# A nanobody against a charged helical surface of a DUF3303 protein

The chemical problem at this site is one of mixed character. The target, a bacterial DUF3303 domain-containing protein, presents helices and loops on which acidic and basic side chains surround a small nonpolar patch. A binder must cover that surface while compensating the charged groups that it shields from water. All structures and outcomes described here come from computation, and none has been measured.

Target sequence: MGLVVAPVLKGMEEEWKNWILKMKGEKKKDWDELNKRYSLTRHDVWAVETPNGLMAVVLHEGPGAESFMHDVAVSDHPIDILMKENIEKCHGMDMNAPPSGPMPEKLI

Starting nanobody: QVQLQESGGGLVQAGGSLRLSCAVSGITVSTTSMYWYRQAPGKQRELVAIISKKGYLDYADSAKGRFTISRDNTKNTVYLQMDNLKPEDTAVYYCNAFVKKENYWGQGTQVTVSS

In silico complex, binder last:
Amino acid sequence: MGLVVAPVLKGMEEEWKNWILKMKGEKKKDWDELNKRYSLTRHDVWAVETPNGLMAVVLHEGPGAESFMHDVAVSDHPIDILMKENIEKCHGMDMNAPPSGPMPEKLI
Amino acid sequence: QVQLQESGGGLVQAGGSLRLSCAVSGITVSTTSMYWYRQAPGKQRELVAIISKKGYLDYADSAKGRFTISRDNTKNTVYLQMDNLKPEDTAVYYCNAFVKKENYWGQGTQVTVSS
Repeated sequence: MGLVVAPVLKGMEEEWKNWILKMKGEKKKDWDELNKRYSLTRHDVWAVETPNGLMAVVLHEGPGAESFMHDVAVSDHPIDILMKENIEKCHGMDMNAPPSGPMPEKLI
Repeated sequence: QVQLQESGGGLVQAGGSLRLSCAVSGITVSTTSMYWYRQAPGKQRELVAIISKKGYLDYADSAKGRFTISRDNTKNTVYLQMDNLKPEDTAVYYCNAFVKKENYWGQGTQVTVSS
């Protein structure tokens, strides 16, 4: 299981939400195929408004969940590339760099 | 030093076409993800089109089927072909690159579509 909590950069909120909604709609087949390729039984995305801005909360479950962020980082699959570009631009992350902080701790 | 300069905007009647150009220096367009955004008066800047560093394309719903992003590697230039223009396409159009966590923007080019 993997939980990702990442701020959405100021000014990128609509772009981030629109891309996520595109995965729910016109790119739904690509999203489902991505989840199968990485053995994800759950891939959920929430938007959380906070006093400090918009936060994305993403849950990965399944046999591939622990390695997903590493595996997708080296992928050349078309939808994976578009997803990584959205992540880098909307969250200010470098998908090829080491994680920049501690991962969320699961207590229960 | 990354620099982007847009051109090709202007006044056009509804149903017409324009081709925007973005001359790029300091980076190589063939290996960099390039973007077109637009900003209408009183609205936030919105994404219009993407050409990824691997050459994959994507478009905003409002642009799909009417706009085409492309690049010319010999001129290090990115284009936005805009067909069947509508008054709601009136905006300043910006070229954008995102490199090593930094956004680079051009000055923008005005597109005005009259009915």

Residues are numbered sequentially along each chain, without an antibody numbering scheme. Mutations are always in the binder, and each variant is built on and compared with the incumbent, the best design so far.

## CDR2 and CDR3 contacts

The first variant changes I to V at position 50 and K to G at position 101, and is predicted to be damaging. In the incumbent, I50 of CDR2 only grazes target E85, while K101 of CDR3 lies against target M93 and D94. The variant has no reliable pose. Lost packing or a more flexible CDR3 could be responsible, but the mutations cannot be separated.

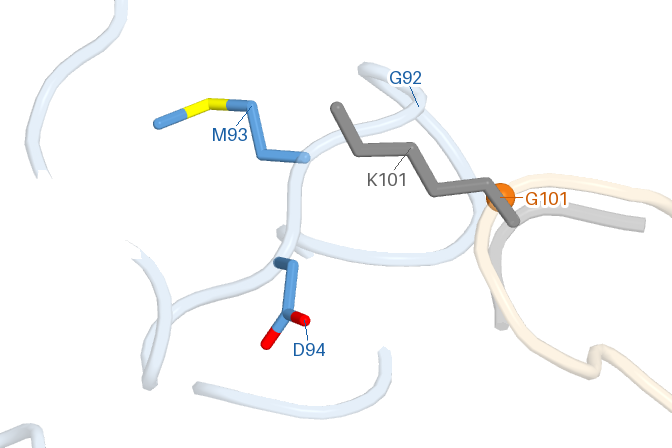
K to G at position 101 near target G92, M93 and D94, with the old side chain gray, the new one orange and target residues blue. These views use one predicted model apiece and draw its polar contacts as dashes; the text follows the consensus of the predictions, so the two can differ.

Changing K to S at position 53 and K to A at position 101 is predicted to be strongly advantageous. S53 in CDR2 keeps the backbone hydrogen bond to target E85 and adds one from its hydroxyl. A101 gives up the lysine's packing and merely brushes target G92 and M93. The added bond is a plausible source of the gain, although neither mutation is tested alone. Both enter the incumbent.

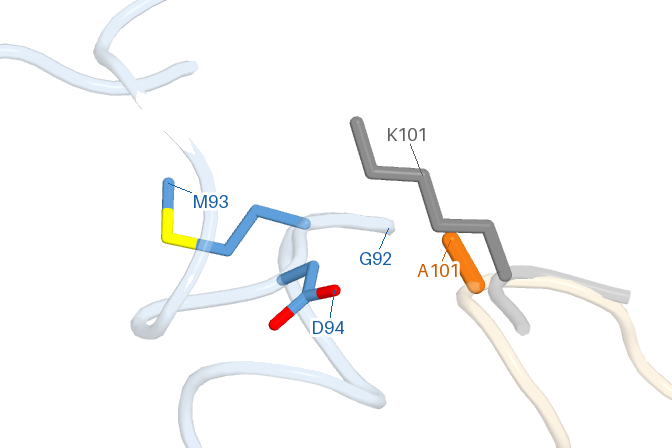
K to A at position 101, beside target G92, M93 and D94.

F to Y at position 98 is predicted to be damaging. Both rings rest on target E88 and K89, and the tyrosine also hydrogen-bonds to the E88 backbone. These contacts do not explain the loss, though the cost of desolvating a hydroxyl might.

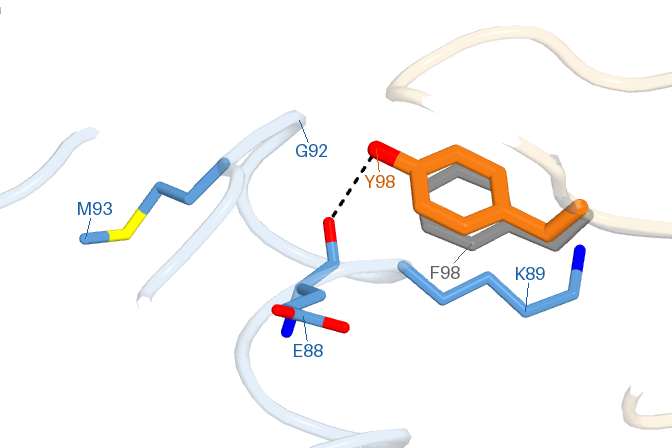
F to Y at position 98, with target E88, K89, G92 and M93.

When L to D at position 57 accompanies F to Y at position 98, the prediction is severely damaging. Binder L57 has only marginal contact with target L82, and F98 covers target E88 and K89, yet the variant cannot be placed with confidence. Since the tyrosine alone costs less, the aspartate probably adds to the harm, perhaps by bringing charge near a nonpolar surface.

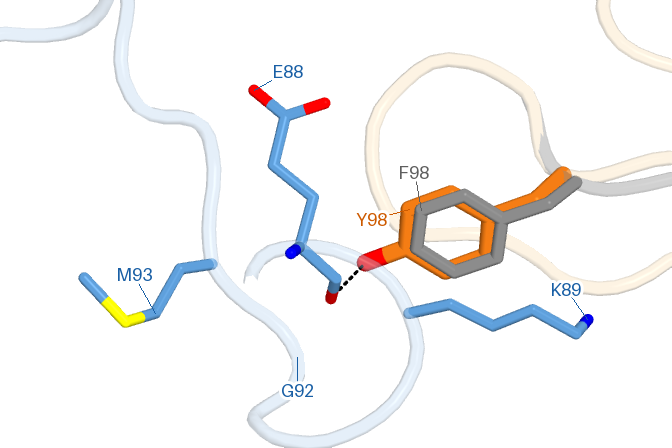
F to Y at position 98, shown against target E88, K89, G92 and M93.

D to F at position 58 with N to S at position 103 is predicted to be highly damaging. Binder D58 forms salt bridges with target K22 and K27 and touches L82, while binder N103 hydrogen-bonds to target K89. No dependable pose remains. Phenylalanine cannot pair with the lysines, and serine may be too short to replace the amide.

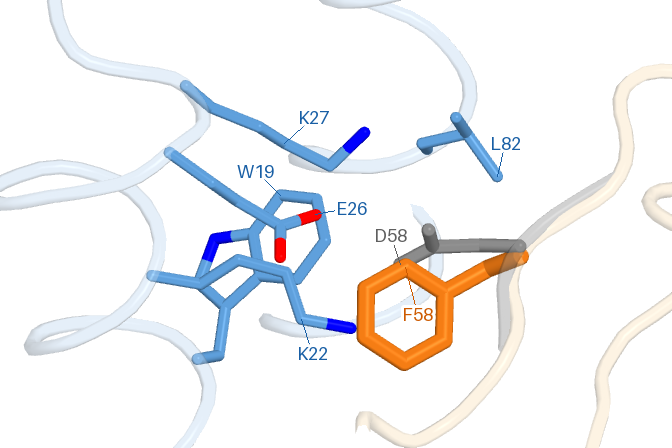
D to F at position 58, laid onto the earlier design's pose, with target W19, K22, E26, K27 and L82.

## CDR1 and the central helix

The single mutation S to D at position 33 is predicted to be severely damaging. The serine hydrogen-bonds to target E85, whereas the aspartate variant has no trustworthy pose. Replacing a donor with a carboxylate beside another carboxylate probably turns attraction into repulsion.

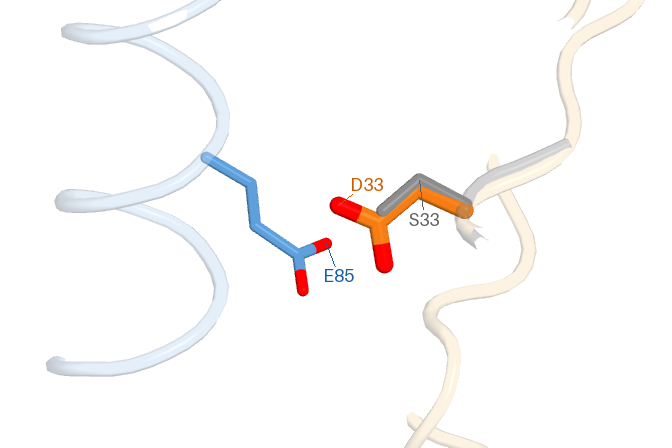
S to D at position 33, overlaid on the earlier design's pose beside target E85.

A variant with S to R at position 33 and Y to N at position 35 is predicted to be advantageous. In place of the serine's hydrogen bond, R33 lies along target E85, forms a salt bridge with it and hydrogen-bonds to target N86. N35 keeps little of the tyrosine's packing on target K89, and binder N96 loses its hydrogen bond to that lysine. Charge complementarity may outweigh these losses, but the credit belongs to the pair, and both are carried forward.

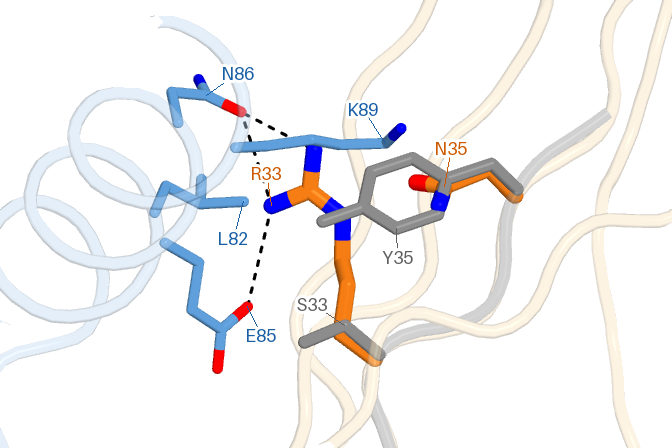
S to R at position 33 and Y to N at position 35, with target L82, E85, N86 and K89.

## The nonpolar patch and its polar border

K to S at position 54 together with Y to T at position 56 is predicted to be very damaging. In the incumbent, K54 leans on target I81 and Y56 covers target P78 and I81. The variant has no well-defined pose, possibly because short polar side chains leave this patch uncovered.

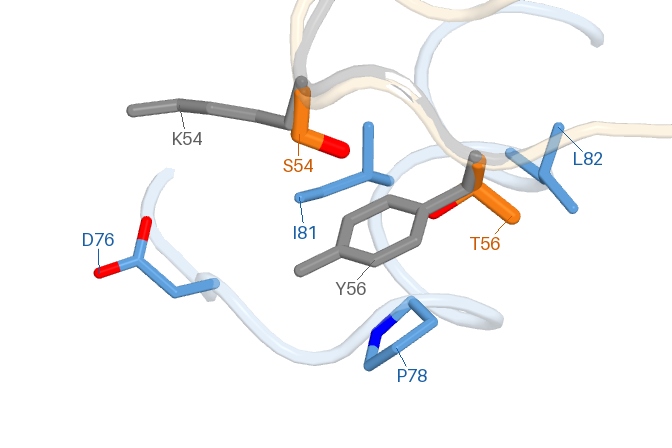
Y to T at position 56 and K to S at position 54, laid onto the earlier design's pose, with target D76, P78, I81 and L82.

For R to Y at position 33 with Y to E at position 56, the prediction is strongly damaging. Tyrosine cannot reproduce the arginine's salt bridge to target E85, and glutamate would put charge where a ring meets target P78 and I81. Either could account for the absence of a reliable pose.

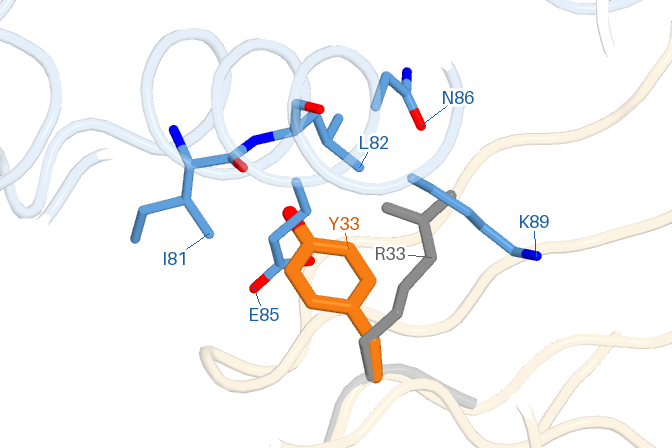
R to Y at position 33, overlaid on the earlier design's pose, with target I81, L82, E85, N86 and K89.

Y to I at position 56 and L to A at position 57 are together predicted to be severely damaging. I56 still meets target P78 but contacts L82 instead of I81. A57 loses the leucine's faint contact with target L82, and binder Y37 stops packing against target K89. Nonpolar character at position 56 is apparently not enough in this combination, and the shape of the ring may matter.

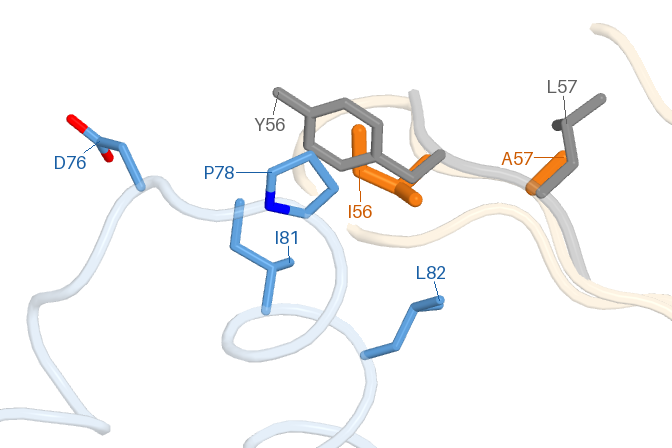
Y to I at position 56 and L to A at position 57, with target D76, P78, I81 and L82.

The pairing of S to N at position 52 with Y to K at position 56 is predicted to be highly damaging. Binder S52 sits at the edge of contact with target I81, L82 and E85, next to the patch covered by Y56. The pose becomes uncertain. Asparagine may crowd this space, and lysine may be a poor substitute for the ring on target P78 and I81.

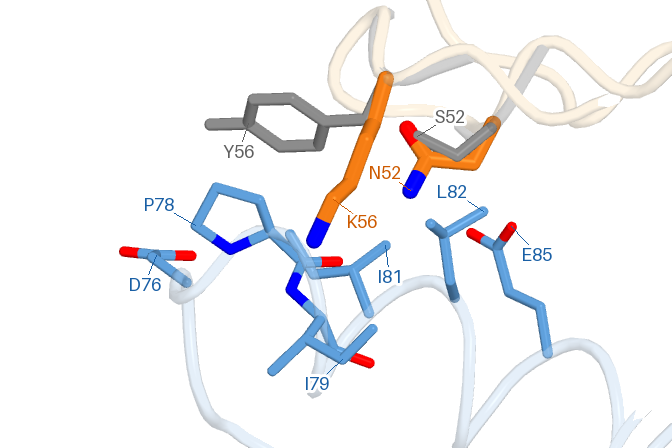
Y to K at position 56 and S to N at position 52, laid onto the earlier design's pose, with target P78, I81, L82 and E85.

With R to K at position 33 and N to G at position 103, the variant is predicted to be severely damaging. It has no dependable pose. Lysine retains the charge but may not span target E85 and N86 as the guanidinium group does, while glycine removes the side chain that hydrogen-bonds to target K89.

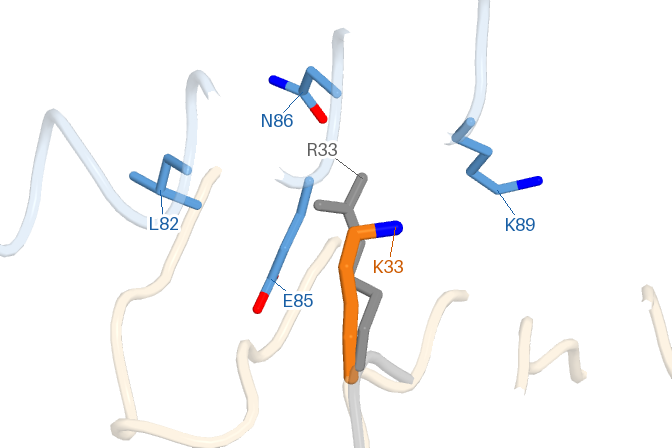
R to K at position 33, overlaid on the earlier design's pose, with target L82, E85, N86 and K89.

S to Q at position 53 plus K to R at position 54 is predicted to be strongly damaging. Q53 preserves the serine's hydrogen bonds to target E85 and adds packing. R54 stays on target I81 and forms a salt bridge with D76, which the incumbent's lysine does not. However, binder Y56 loses its packing on target I81, as does binder D58 on target L82. The larger side chains may gain local contacts by displacing CDR2 from the nonpolar patch.

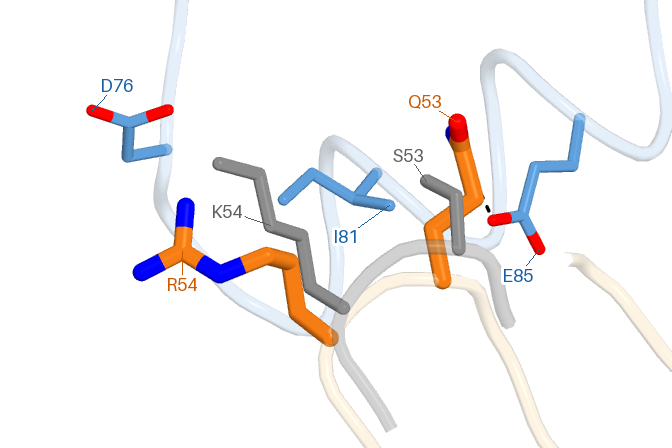
S to Q at position 53 and K to R at position 54, with target D76, I81 and E85.

## The CDR3 edge and supporting CDR1 and CDR2 contacts

A to L at position 101 is predicted to be advantageous. The incumbent's alanine has no persistent target contact, whereas leucine packs against target E88, G92, M93 and D94. The gain belongs to this mutation alone, and probably comes from filling space at the end of the helix without adding charge. L101 joins the incumbent.

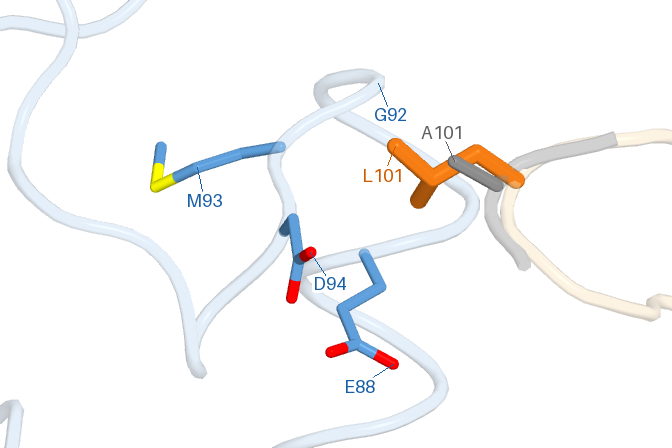
A to L at position 101, with target E88, G92, M93 and D94.

Combining S to G at position 52 with Y to F at position 59 is predicted to be very damaging. Binder S52 only skirts target I81, L82 and E85, and Y59 bonds to target K22 through the backbone, which phenylalanine could also do. The contacts do not explain why the pose becomes unreliable, although glycine might loosen CDR2.

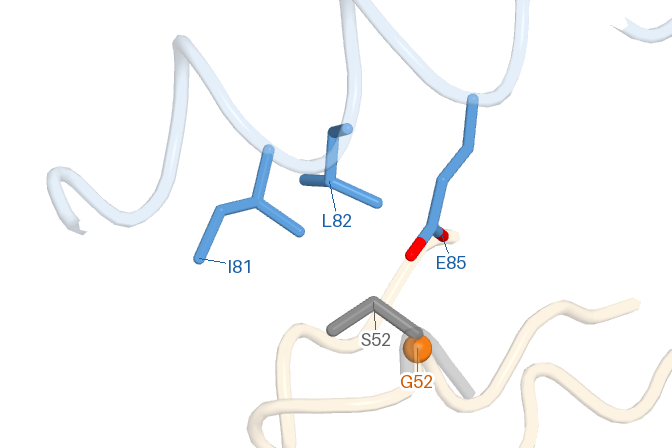
S to G at position 52, laid onto the earlier design's pose, with target I81, L82 and E85.

A severely damaging result is predicted for D to S at position 58 with F to M at position 98. Serine gives up the charge that pairs with target K22 and K27, and methionine replaces the flat ring on target E88 and K89 with a flexible chain. No credible pose emerges, and either change could be the cause.

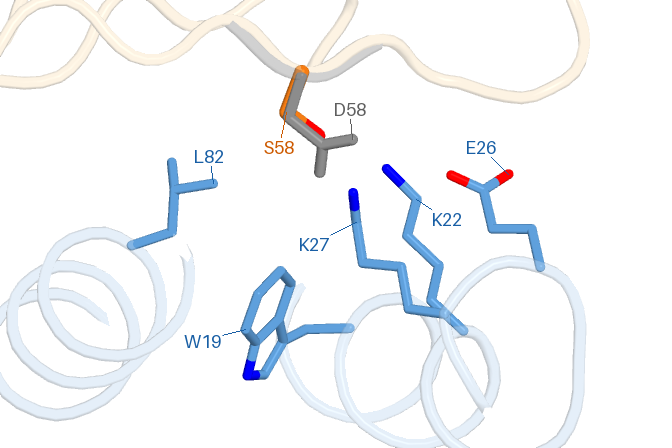
D to S at position 58, overlaid on the earlier design's pose, with target W19, K22, E26, K27 and L82.

R to K at position 33, this time with N to Y at position 96, is predicted to be highly damaging. The arginine that bridges target E85 and N86 is removed, and a bulky ring replaces an asparagine at the fringe of target K89. The variant cannot be placed reliably. Both K33 variants fare badly, which suggests a preference for arginine, but each carries another mutation.

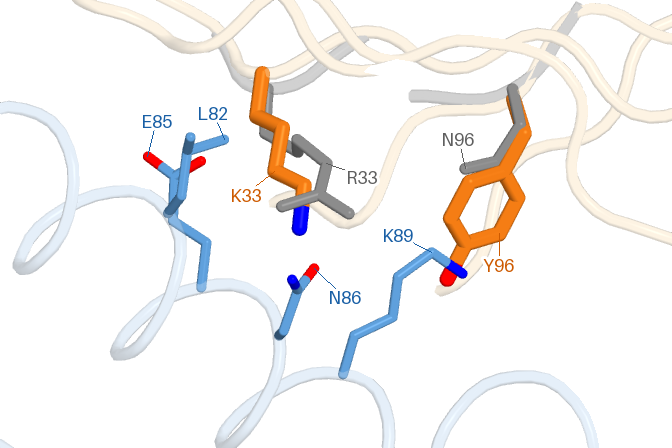
R to K at position 33 and N to Y at position 96, laid onto the earlier design's pose, with target L82, E85, N86 and K89.

On its own, F to V at position 98 is predicted to be severely damaging. Phenylalanine packs across target E88 and K89, while the valine variant has no settled pose. A short, branched side chain probably cannot cover the aliphatic portions of these residues.

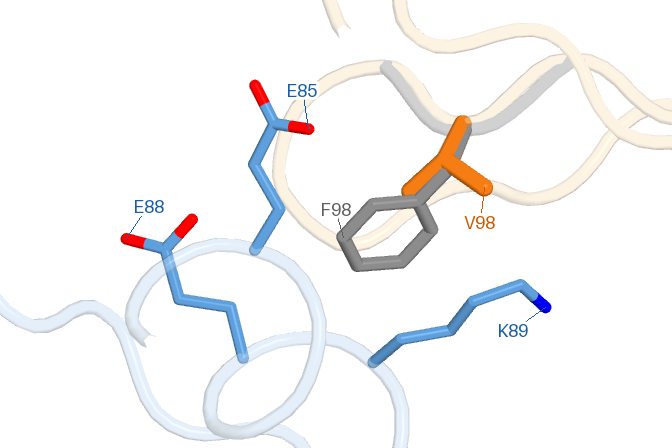
F to V at position 98, overlaid on the earlier design's pose, with target E85, E88 and K89.

## The assembled interface

The best design overall carries S to R at position 33, Y to N at position 35, K to S at position 53 and A to L at position 101, originally a lysine. It is predicted to be far better than the start, and its interface is modelled with confidence.

Final nanobody: QVQLQESGGGLVQAGGSLRLSCAVSGITVSTTRMNWYRQAPGKQRELVAIISSKGYLDYADSAKGRFTISRDNTKNTVYLQMDNLKPEDTAVYYCNAFVKLENYWGQGTQVTVSS

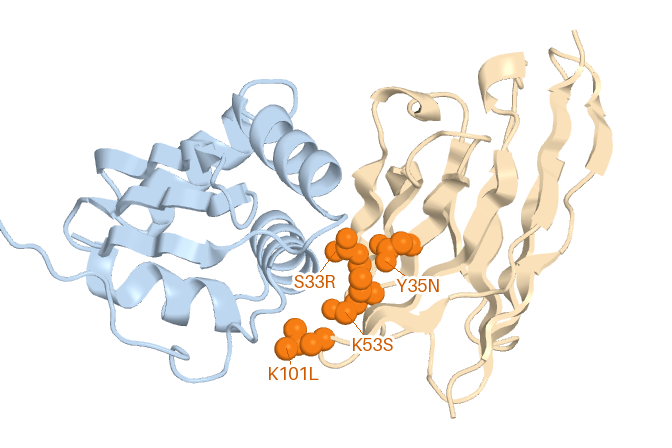
The whole final complex, with the target pale blue, the binder pale orange and side chains that differ from the start as orange spheres.

The predictions favor hydrogen-bond donors around target E85: arginine at binder position 33, which also reaches N86, and a compact serine at 53. They favor phenylalanine at 98 over target E88 and K89, and leucine at 101 against the G92 to D94 loop. Less directly, because the evidence comes from paired mutations, they support tyrosine at 56 on target P78 and I81, aspartate at 58 for target K22 and K27, and asparagine at 103 for target K89. Binder Y37 and L47 on target E15, and binder K64 paired with target E26, provide framework contacts that no variant tests.

The predictions disfavor an acid at position 33, tyrosine or valine at 98, and probably charge at 57. They also argue against enlarging positions 53 and 54 together: an added polar contact is not expected to help when packing on target I81 and L82 is lost with it.